A phenylalanine in a loop, just beyond a helix bearing a lysine and a glutamate, is the most distinctive residue of this site on the host cell division inhibitor Icd-like protein from Gammaproteobacteria. The binder is a nanobody, numbered sequentially rather than by an antibody scheme. Every structure and effect here is computed, not measured.

Target: MYNWRLSTAVKLAQENFLSGIQIAFDRRTSRPYYIQFSTRCGDTAQLVTAHTQKEKRKIRDFSTRGAALRFLNSRFPGHDTLLSTDVKVVN

Starting nanobody: QVQLQESGGGLVQAGGSLRLSCAASGSSISGMRVGWYRQAPGKQRELVAVILSGVTRYADSVKGRFTISRDNAKNTVYLQMDSLRPEDTAVYYCNALNLGPDNAEYWGQGTQVTVSS

Predicted structure:
């Protein structure tokens, strides 16, 4: 599982290297929704916050599925075929 | 830290061929997304070709004429340019993006390609 900043994820989407973008759910946190990417090469990544120090980057999380979906629609326009409508539950 | 050095540019007649090299030093680029960009005078820089984990992608204007490839043993990425046209005239830049934790991006200084009619 890779960790990608938004700029990296957007670049790979624009270059057609992604096969999917999913909203994932982790019930162990107070902000349980986060975003995962699948590549055409079979790799997976999750969206993290931007920071110059990589060790301070953390999972970009959301309180609701709707907030995550609005973020995806805003930041990945024209990639609707990559978006999953199902929430992926992970432990 | 990665340093990228392009080479292989020059003057060539229309219909000719060139092979550009992007040699990396400092760290391995074998797991990185590596792309070739070009910029002609008065135009925006545009993606020409990109390679990630053996998957390649090309701009429509160069499909069938250009081929990107990687030699991990030499830490080098190549752009084979065939059937060159005057509109391919540009400075060609190599770019590497680390998909690991730092998402670091590196650029070369560029190499000039001039295609005469």
């Amino acid at each position: 599982m890779y960790n990608w900043r938004l700029s990296t994820a957007v670049k790979l989407a624009q270059e057609n290297f992604l096969s999917g973008i999913q909203i994932a759910f982790d019930r162990r946190t107070s902000r349980p929704y986060y975003i995962q990417f699948s590549t055409r090469c079979g790799d997976t990544a999750q969206l993290v916050t931007a920071h110059t120090q990589k060790e301070k980057r953390k999972i970009r999380d959301f309180s609701t599925r709707g907030a995550a979906l609005r973020f995806l629609n805003s930041r990945f326009p024209g990639h609707d075929t990559l978006l999953s409508t199902d929430v992926k539950v992970v432990n | 830290q990665v340093q990228l050095q392009e080479s292989g540019g020059g003057l060539v007649q229309a219909g000719g061929s060139l092979r550009l090299s992007c040699a990396a030093s400092g760290s391995s680029i074998s797991g990185m997304r590596v792309g070739w960009y070009r910029q002609a005078p008065g135009k925006q820089r545009e993606l020409v070709a990109v390679i990630l984990s053996g998957v390649t992608r090309y701009a429509d204007s160069v499909k069938g004429r250009f081929t990107i490839s990687r030699d991990n043993a030499k830490n080098t990425v190549y752009l084979q340019m065939d059937s060159l046209r005057p509109e391919d005239t540009a400075v060609y830049y190599c770019n590497a993006l680390n998909l690991g934790p730092d998402n670091a991006e590196y650029w070369g200084q560029g190499t000039q390609v001039t295609v005469s009619s």

At the start, CDR2 surrounds target Phe17, CDR3 runs along target residues Asn3 to Arg5, and CDR1's Arg33 faces target Lys11 and Glu15. Each step mutates the working design, meaning the best so far.

In this binder, V55I/R57N is predicted to boost binding. In CDR2, Ile55 keeps valine's contact with target Phe17 and also reaches Arg40 and Cys41, while Asn57 preserves the hydrogen bond to the target's Glu15 backbone. Extra packing or a more compact residue at 57 could explain the gain. Both mutations carry forward.

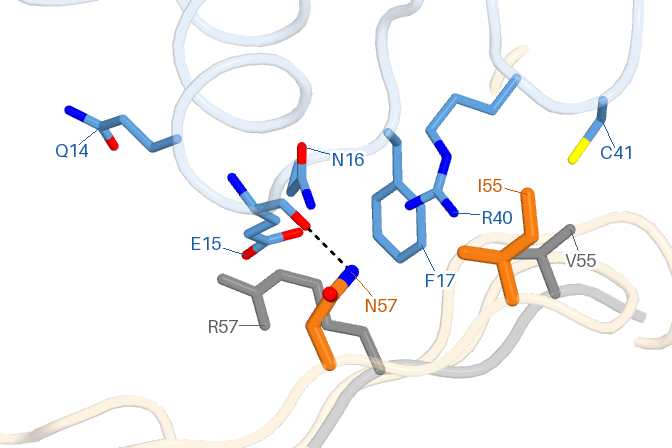
V55I/R57N, with old side chains in gray, new ones in orange, and target residues including Glu15, Phe17, Arg40 and Cys41 in blue. The close-ups each come from a single predicted structure, whose polar contacts are dashed; a bond that most other predictions lack is treated as absent in the text.

According to the prediction, the D102S variant binds about as well as the working design. Either residue at this CDR3 position bonds to target Arg57 through its backbone, which needs no particular side chain. Asp102 stays.

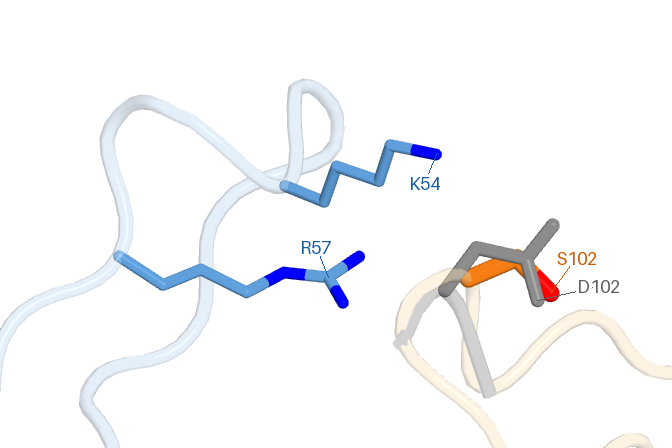
D102S beside target Lys54 and Arg57.

Introduced into the working design, R33P/N98D produces a computed gain in binding. Arg33 forms a salt bridge with target Glu15 but puts positive charge near Lys11. Proline instead rests against target Leu12 and Phe17. The binder's Tyr37 and Asn95 now hydrogen-bond to Lys11, and its Leu97 meets target Thr8. Relief of repulsion is plausible, though CDR3's Asp98, which has no stable target contact, may help indirectly. Both are kept.

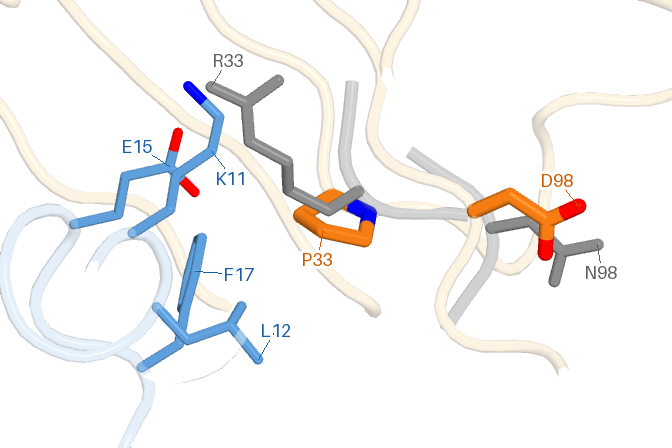
R33P/N98D with target Lys11, Leu12, Glu15 and Phe17.

Honestly, the G54V/N57R mutant looks like a big step backward in the model. Binder Asn57 by now hydrogen-bonds to target Asn16 and the Glu15 and Asn16 backbone. Arginine trades that for a bond to the Gln14 backbone and packing on Glu15. Position 54 makes no lasting contact either way, although valine could strain the CDR2 turn.

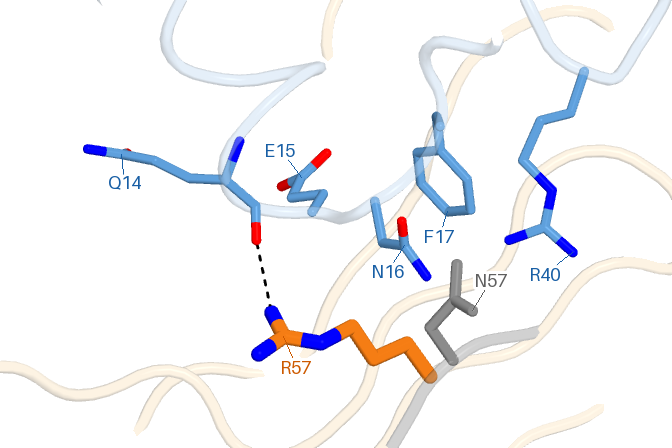
N57R near target Gln14, Glu15 and Asn16.

Following P33R/N57R, the complex shows severely impaired predicted binding. Arg33 recovers its salt bridge to target Glu15 but again crowds Lys11, and the binder's Tyr37 and Asn95 lose their hydrogen bonds to that helix. Position 57 loses its hydrogen bonds too. One salt bridge seems poor compensation, and the pair is dropped.

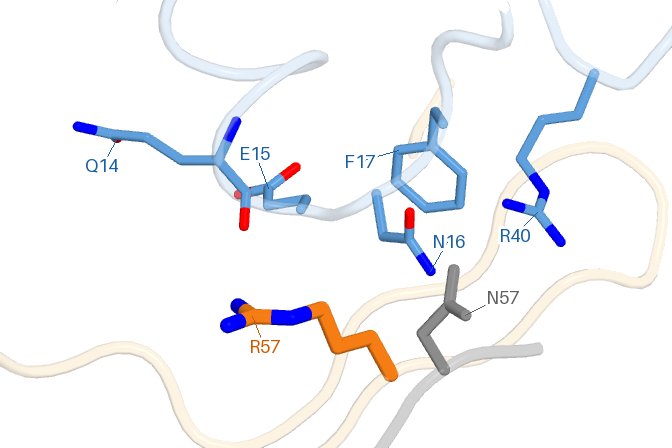
N57R alongside target Glu15, Asn16 and Phe17.

In this binder, I51V/L52I reduces modelled binding. Leu52 touches target Phe17 and Cys41, whereas isoleucine, branching closer to the backbone, reaches only Phe17. Position 51 gives up a marginal Phe17 contact, and binder Leu99 loses its backbone bond to target Trp4, although Asp102 gains one to target Arg5. Side-chain shape in CDR2 may matter as much as hydrophobicity.

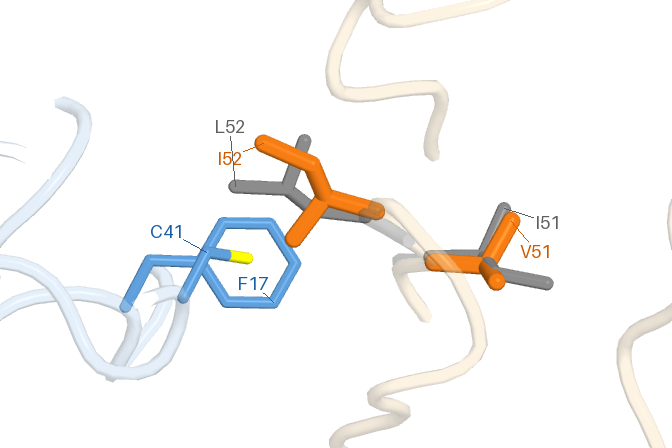
I51V/L52I with target Phe17 and Cys41.

The L99M variant is predicted to bind much like the working design. Methionine retains this CDR3 position's contacts with target Trp4 and Leu12 and adds Tyr2. The longer reach brings no evident benefit, so Leu99 remains.

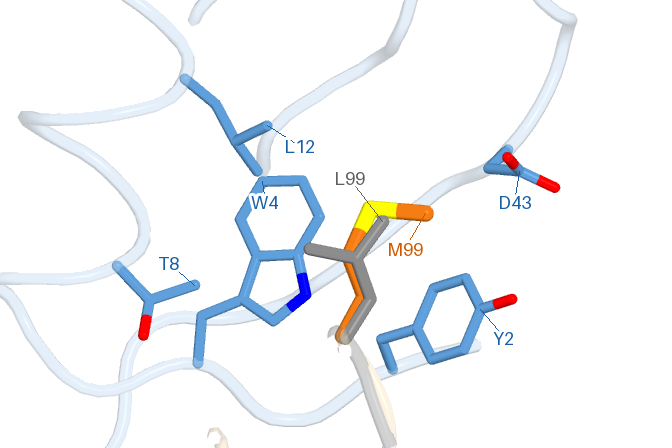
L99M among target Tyr2, Trp4 and Leu12.

Put into the working design, I55G/D102T produces a large predicted loss in binding. Glycine only grazes target Phe17, where isoleucine covers Phe17, Arg40 and Cys41. Thr102 keeps the backbone bond to target Arg57 but loses the salt bridge to Lys54. Binder Pro33 and Leu97 also slip off target Leu12 and Thr8, respectively. Lost hydrophobic packing is a likely cause, though the mutations are not separated.

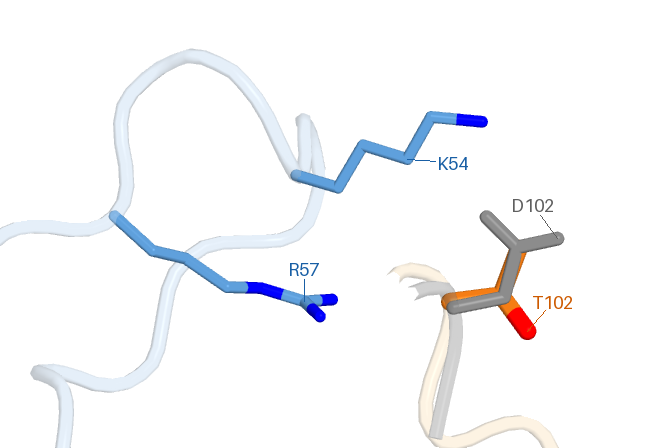
D102T next to target Lys54 and Arg57.

The A104E mutant honestly looks like a wash in the prediction. Neither side chain at this CDR3 position engages the target consistently, so the added charge presumably has nothing to act on. Ala104 stays.

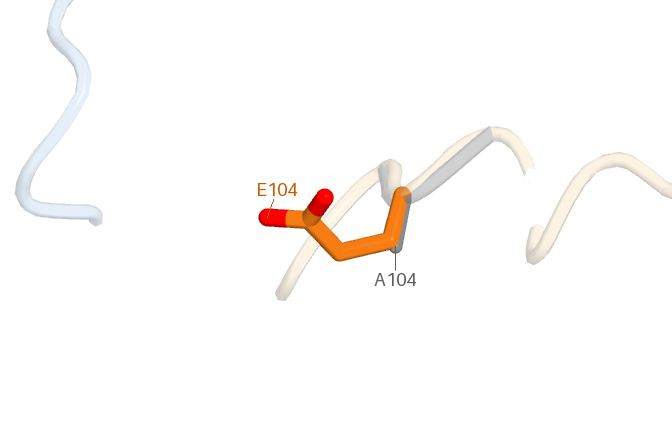
A104E, with no target residue near enough to draw.

Following D102S, the complex shows improved computed binding, and serine joins the working design. The backbone bond to target Arg57 persists while the salt bridge and packing with Lys54 disappear, so the contacts do not explain the gain. The same mutation is neutral before R33P/N98D, which suggests that its effect depends on the surrounding sequence.

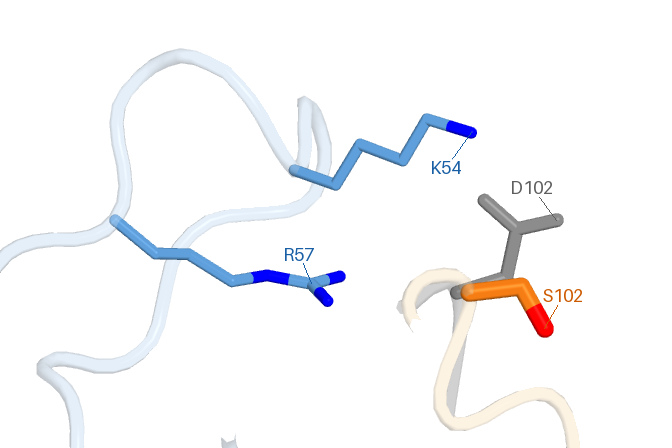
D102S with target Lys54 and Arg57.

In this binder, L52I/S53N is expected to reduce binding. Ile52 again misses target Cys41. Asn53 picks that contact up and Leu97 gains target Leu12, but the binder's Pro33, Val50 and Ile55 all let go of Phe17. Loosening the cluster around that ring probably outweighs the additions.

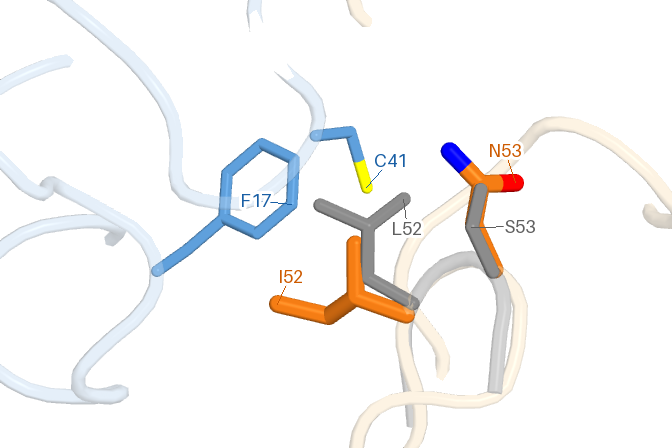
L52I/S53N beside target Phe17 and Cys41.

According to the prediction, the N57R variant binds worse than the working design. Here the mutation stands alone. Asparagine hydrogen-bonds to the target's Glu15 and Asn16 backbone and to Arg40, while arginine merely brushes Glu15 and Asn16. A long cation seems ill suited to a spot so near the target backbone and another arginine.

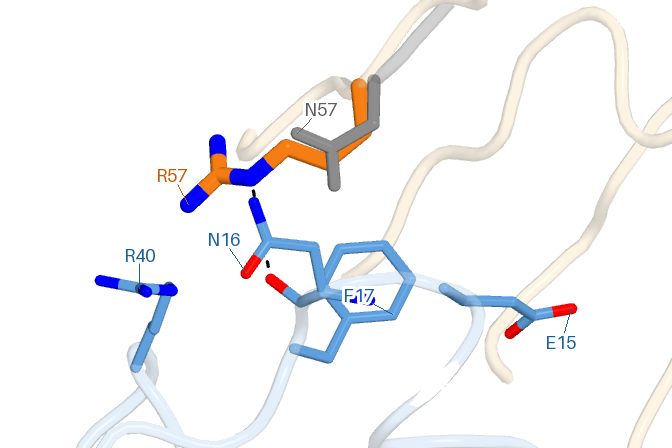
N57R facing target Glu15, Asn16 and Arg40.

Introduced into the working design, V50Y/E105F produces a steep loss in predicted binding. The model cannot place the variant reliably, so only the old contacts offer clues. Tyrosine may be too bulky where CDR2's Val50 meets target Glu15 and Phe17, and phenylalanine cannot reproduce the salt bridge from CDR3's Glu105 to target Lys11.

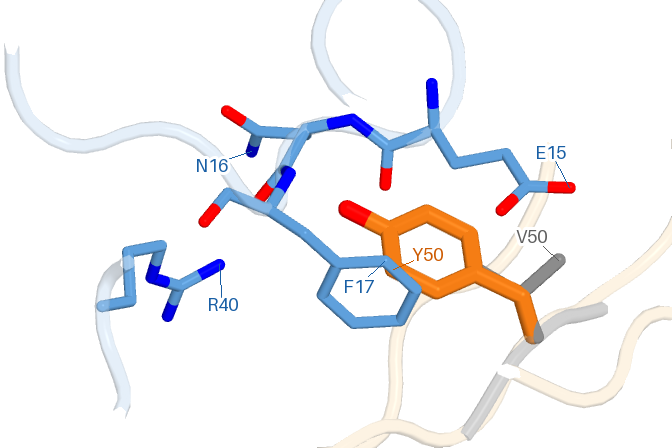
V50Y laid onto the earlier design's pose, near target Glu15 and Phe17.

Honestly, the modelled S53G mutant looks like a wash. Ser53 only skims target Cys41, so glycine has little to forfeit at this edge of CDR2. Serine is retained.

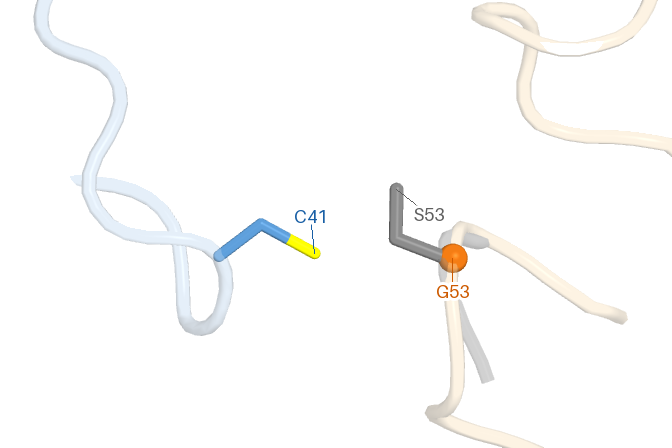
S53G beside target Cys41.

Following P33M/I55L, the complex shows impaired binding in the prediction. Met33 adds target Lys11 and Glu15 to proline's contacts, and Leu55 adds Cys41, yet binder Glu105 no longer packs against Lys11. Touching more residues need not help: methionine may disturb the lysine's surroundings, or CDR1 may miss proline's rigidity.

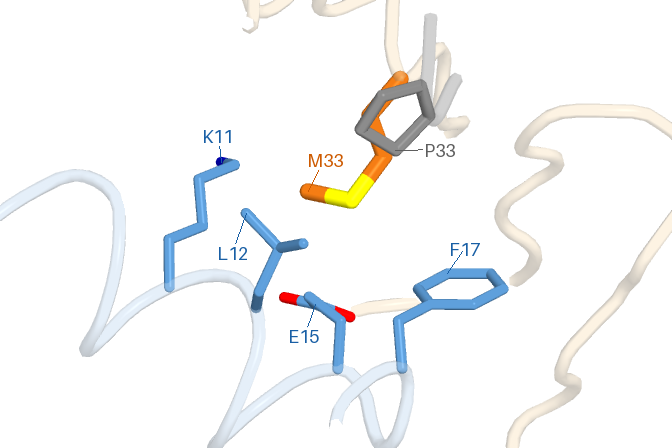
P33M among target Lys11, Leu12, Glu15 and Phe17.

In this binder, L52I/L99S sharply reduces predicted binding and leaves no trustworthy bound arrangement. Serine is small and polar, so it probably cannot cover target Trp4 and Leu12 as leucine and methionine do. L52I, present in two other losing pairs, may share the blame.

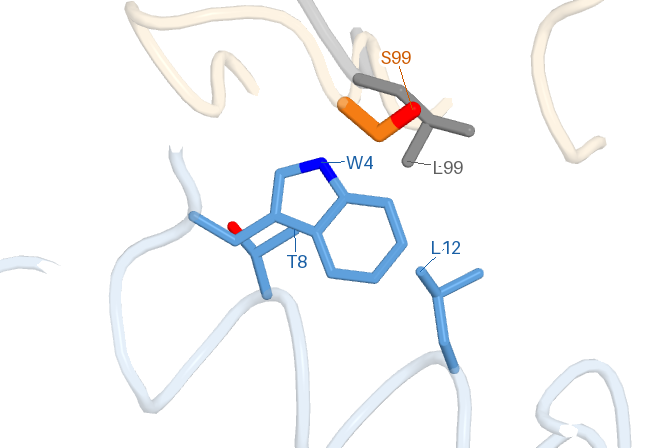
L99S overlaid on the earlier design's pose, with target Trp4, Thr8 and Leu12.

By the model's account, the N57T variant binds about the same as the working design. Threonine keeps a hydrogen bond to the target's Glu15 backbone and lies against Glu15 and Asn16, though the bonds to Asn16 and Arg40 go. Another small polar residue apparently suffices, but Asn57 stays.

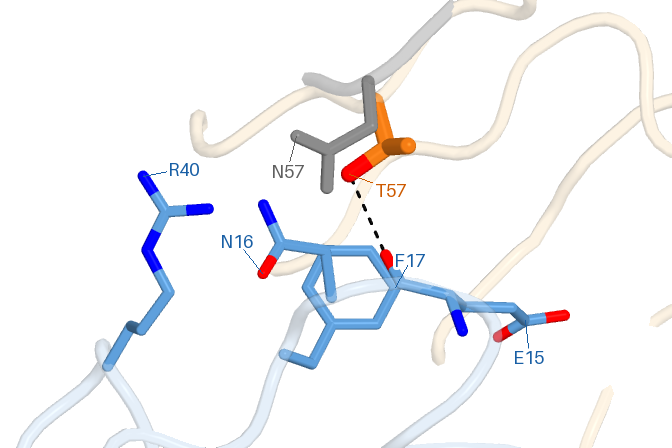
N57T near target Glu15, Asn16 and Arg40.

Added to the working design, N57W/G100N produces a large computed loss in binding, with no dependable placement on the target. Tryptophan is probably too large for Asn57's polar niche. CDR3's Gly100 lightly touches target Tyr2 and Asn3, and a side chain there could distort the loop.

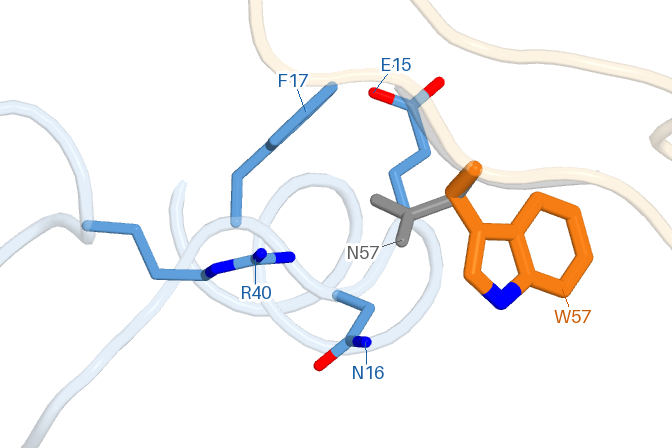
N57W superimposed on the earlier design's pose, by target Glu15, Asn16 and Arg40.

Frankly, the N57D/G100H mutant looks like a major step backward in the prediction. Asp57 hydrogen-bonds to target Asn16 but loses the bonds to the target backbone and Arg40, perhaps partly because it lacks asparagine's donor group. His100 settles against target Tyr2 and Leu97 against target Leu12, while binder Pro101 loses its backbone bond to target Arg57. Either mutation could be responsible.

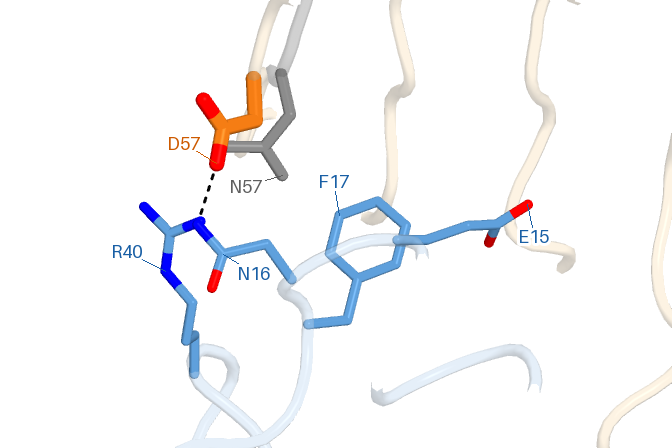
N57D with target Glu15, Asn16 and Arg40.

The best design overall carries R33P/V55I/R57N/N98D/D102S. It is predicted to bind far better than the starting nanobody, and its interface is modelled with confidence.

Final nanobody: QVQLQESGGGLVQAGGSLRLSCAASGSSISGMPVGWYRQAPGKQRELVAVILSGITNYADSVKGRFTISRDNAKNTVYLQMDSLRPEDTAVYYCNALDLGPSNAEYWGQGTQVTVSS

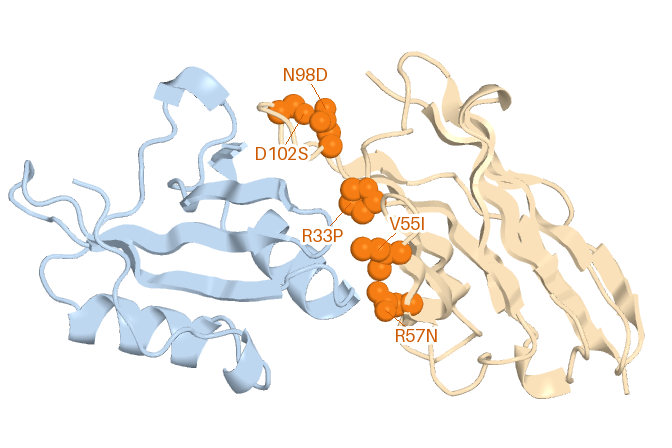
The final complex, with the target in pale blue, the binder in pale orange and the side chains that differ from the start as orange spheres.

Against this target, the predictions favor a snug hydrophobic cluster around Phe17, supplied by binder Pro33, Val50, Leu52 and Ile55. Beside it, binder position 57 does best with a small, neutral hydrogen-bond donor, asparagine or threonine. Target Lys11 is met by polar and acidic partners, the binder's Tyr37, Asn95 and Glu105. In CDR3, leucine or methionine at 99 covers target Trp4 and Leu12, Asn103 bonds to target Asn3, Arg5 and Thr8, and the backbone at 101 and 102 holds target Arg57, with serine preferred at 102 in the final context. Binder positions 53 and 104 tolerate the single mutations tried.

The predictions disfavor arginine at binder position 57. On the weaker evidence of paired mutations, they also argue against arginine or methionine at 33, isoleucine at 52, aromatics at 50, 57 or 105, stripping the hydrophobic side chain from 55 or 99, and replacing Gly54 or Gly100.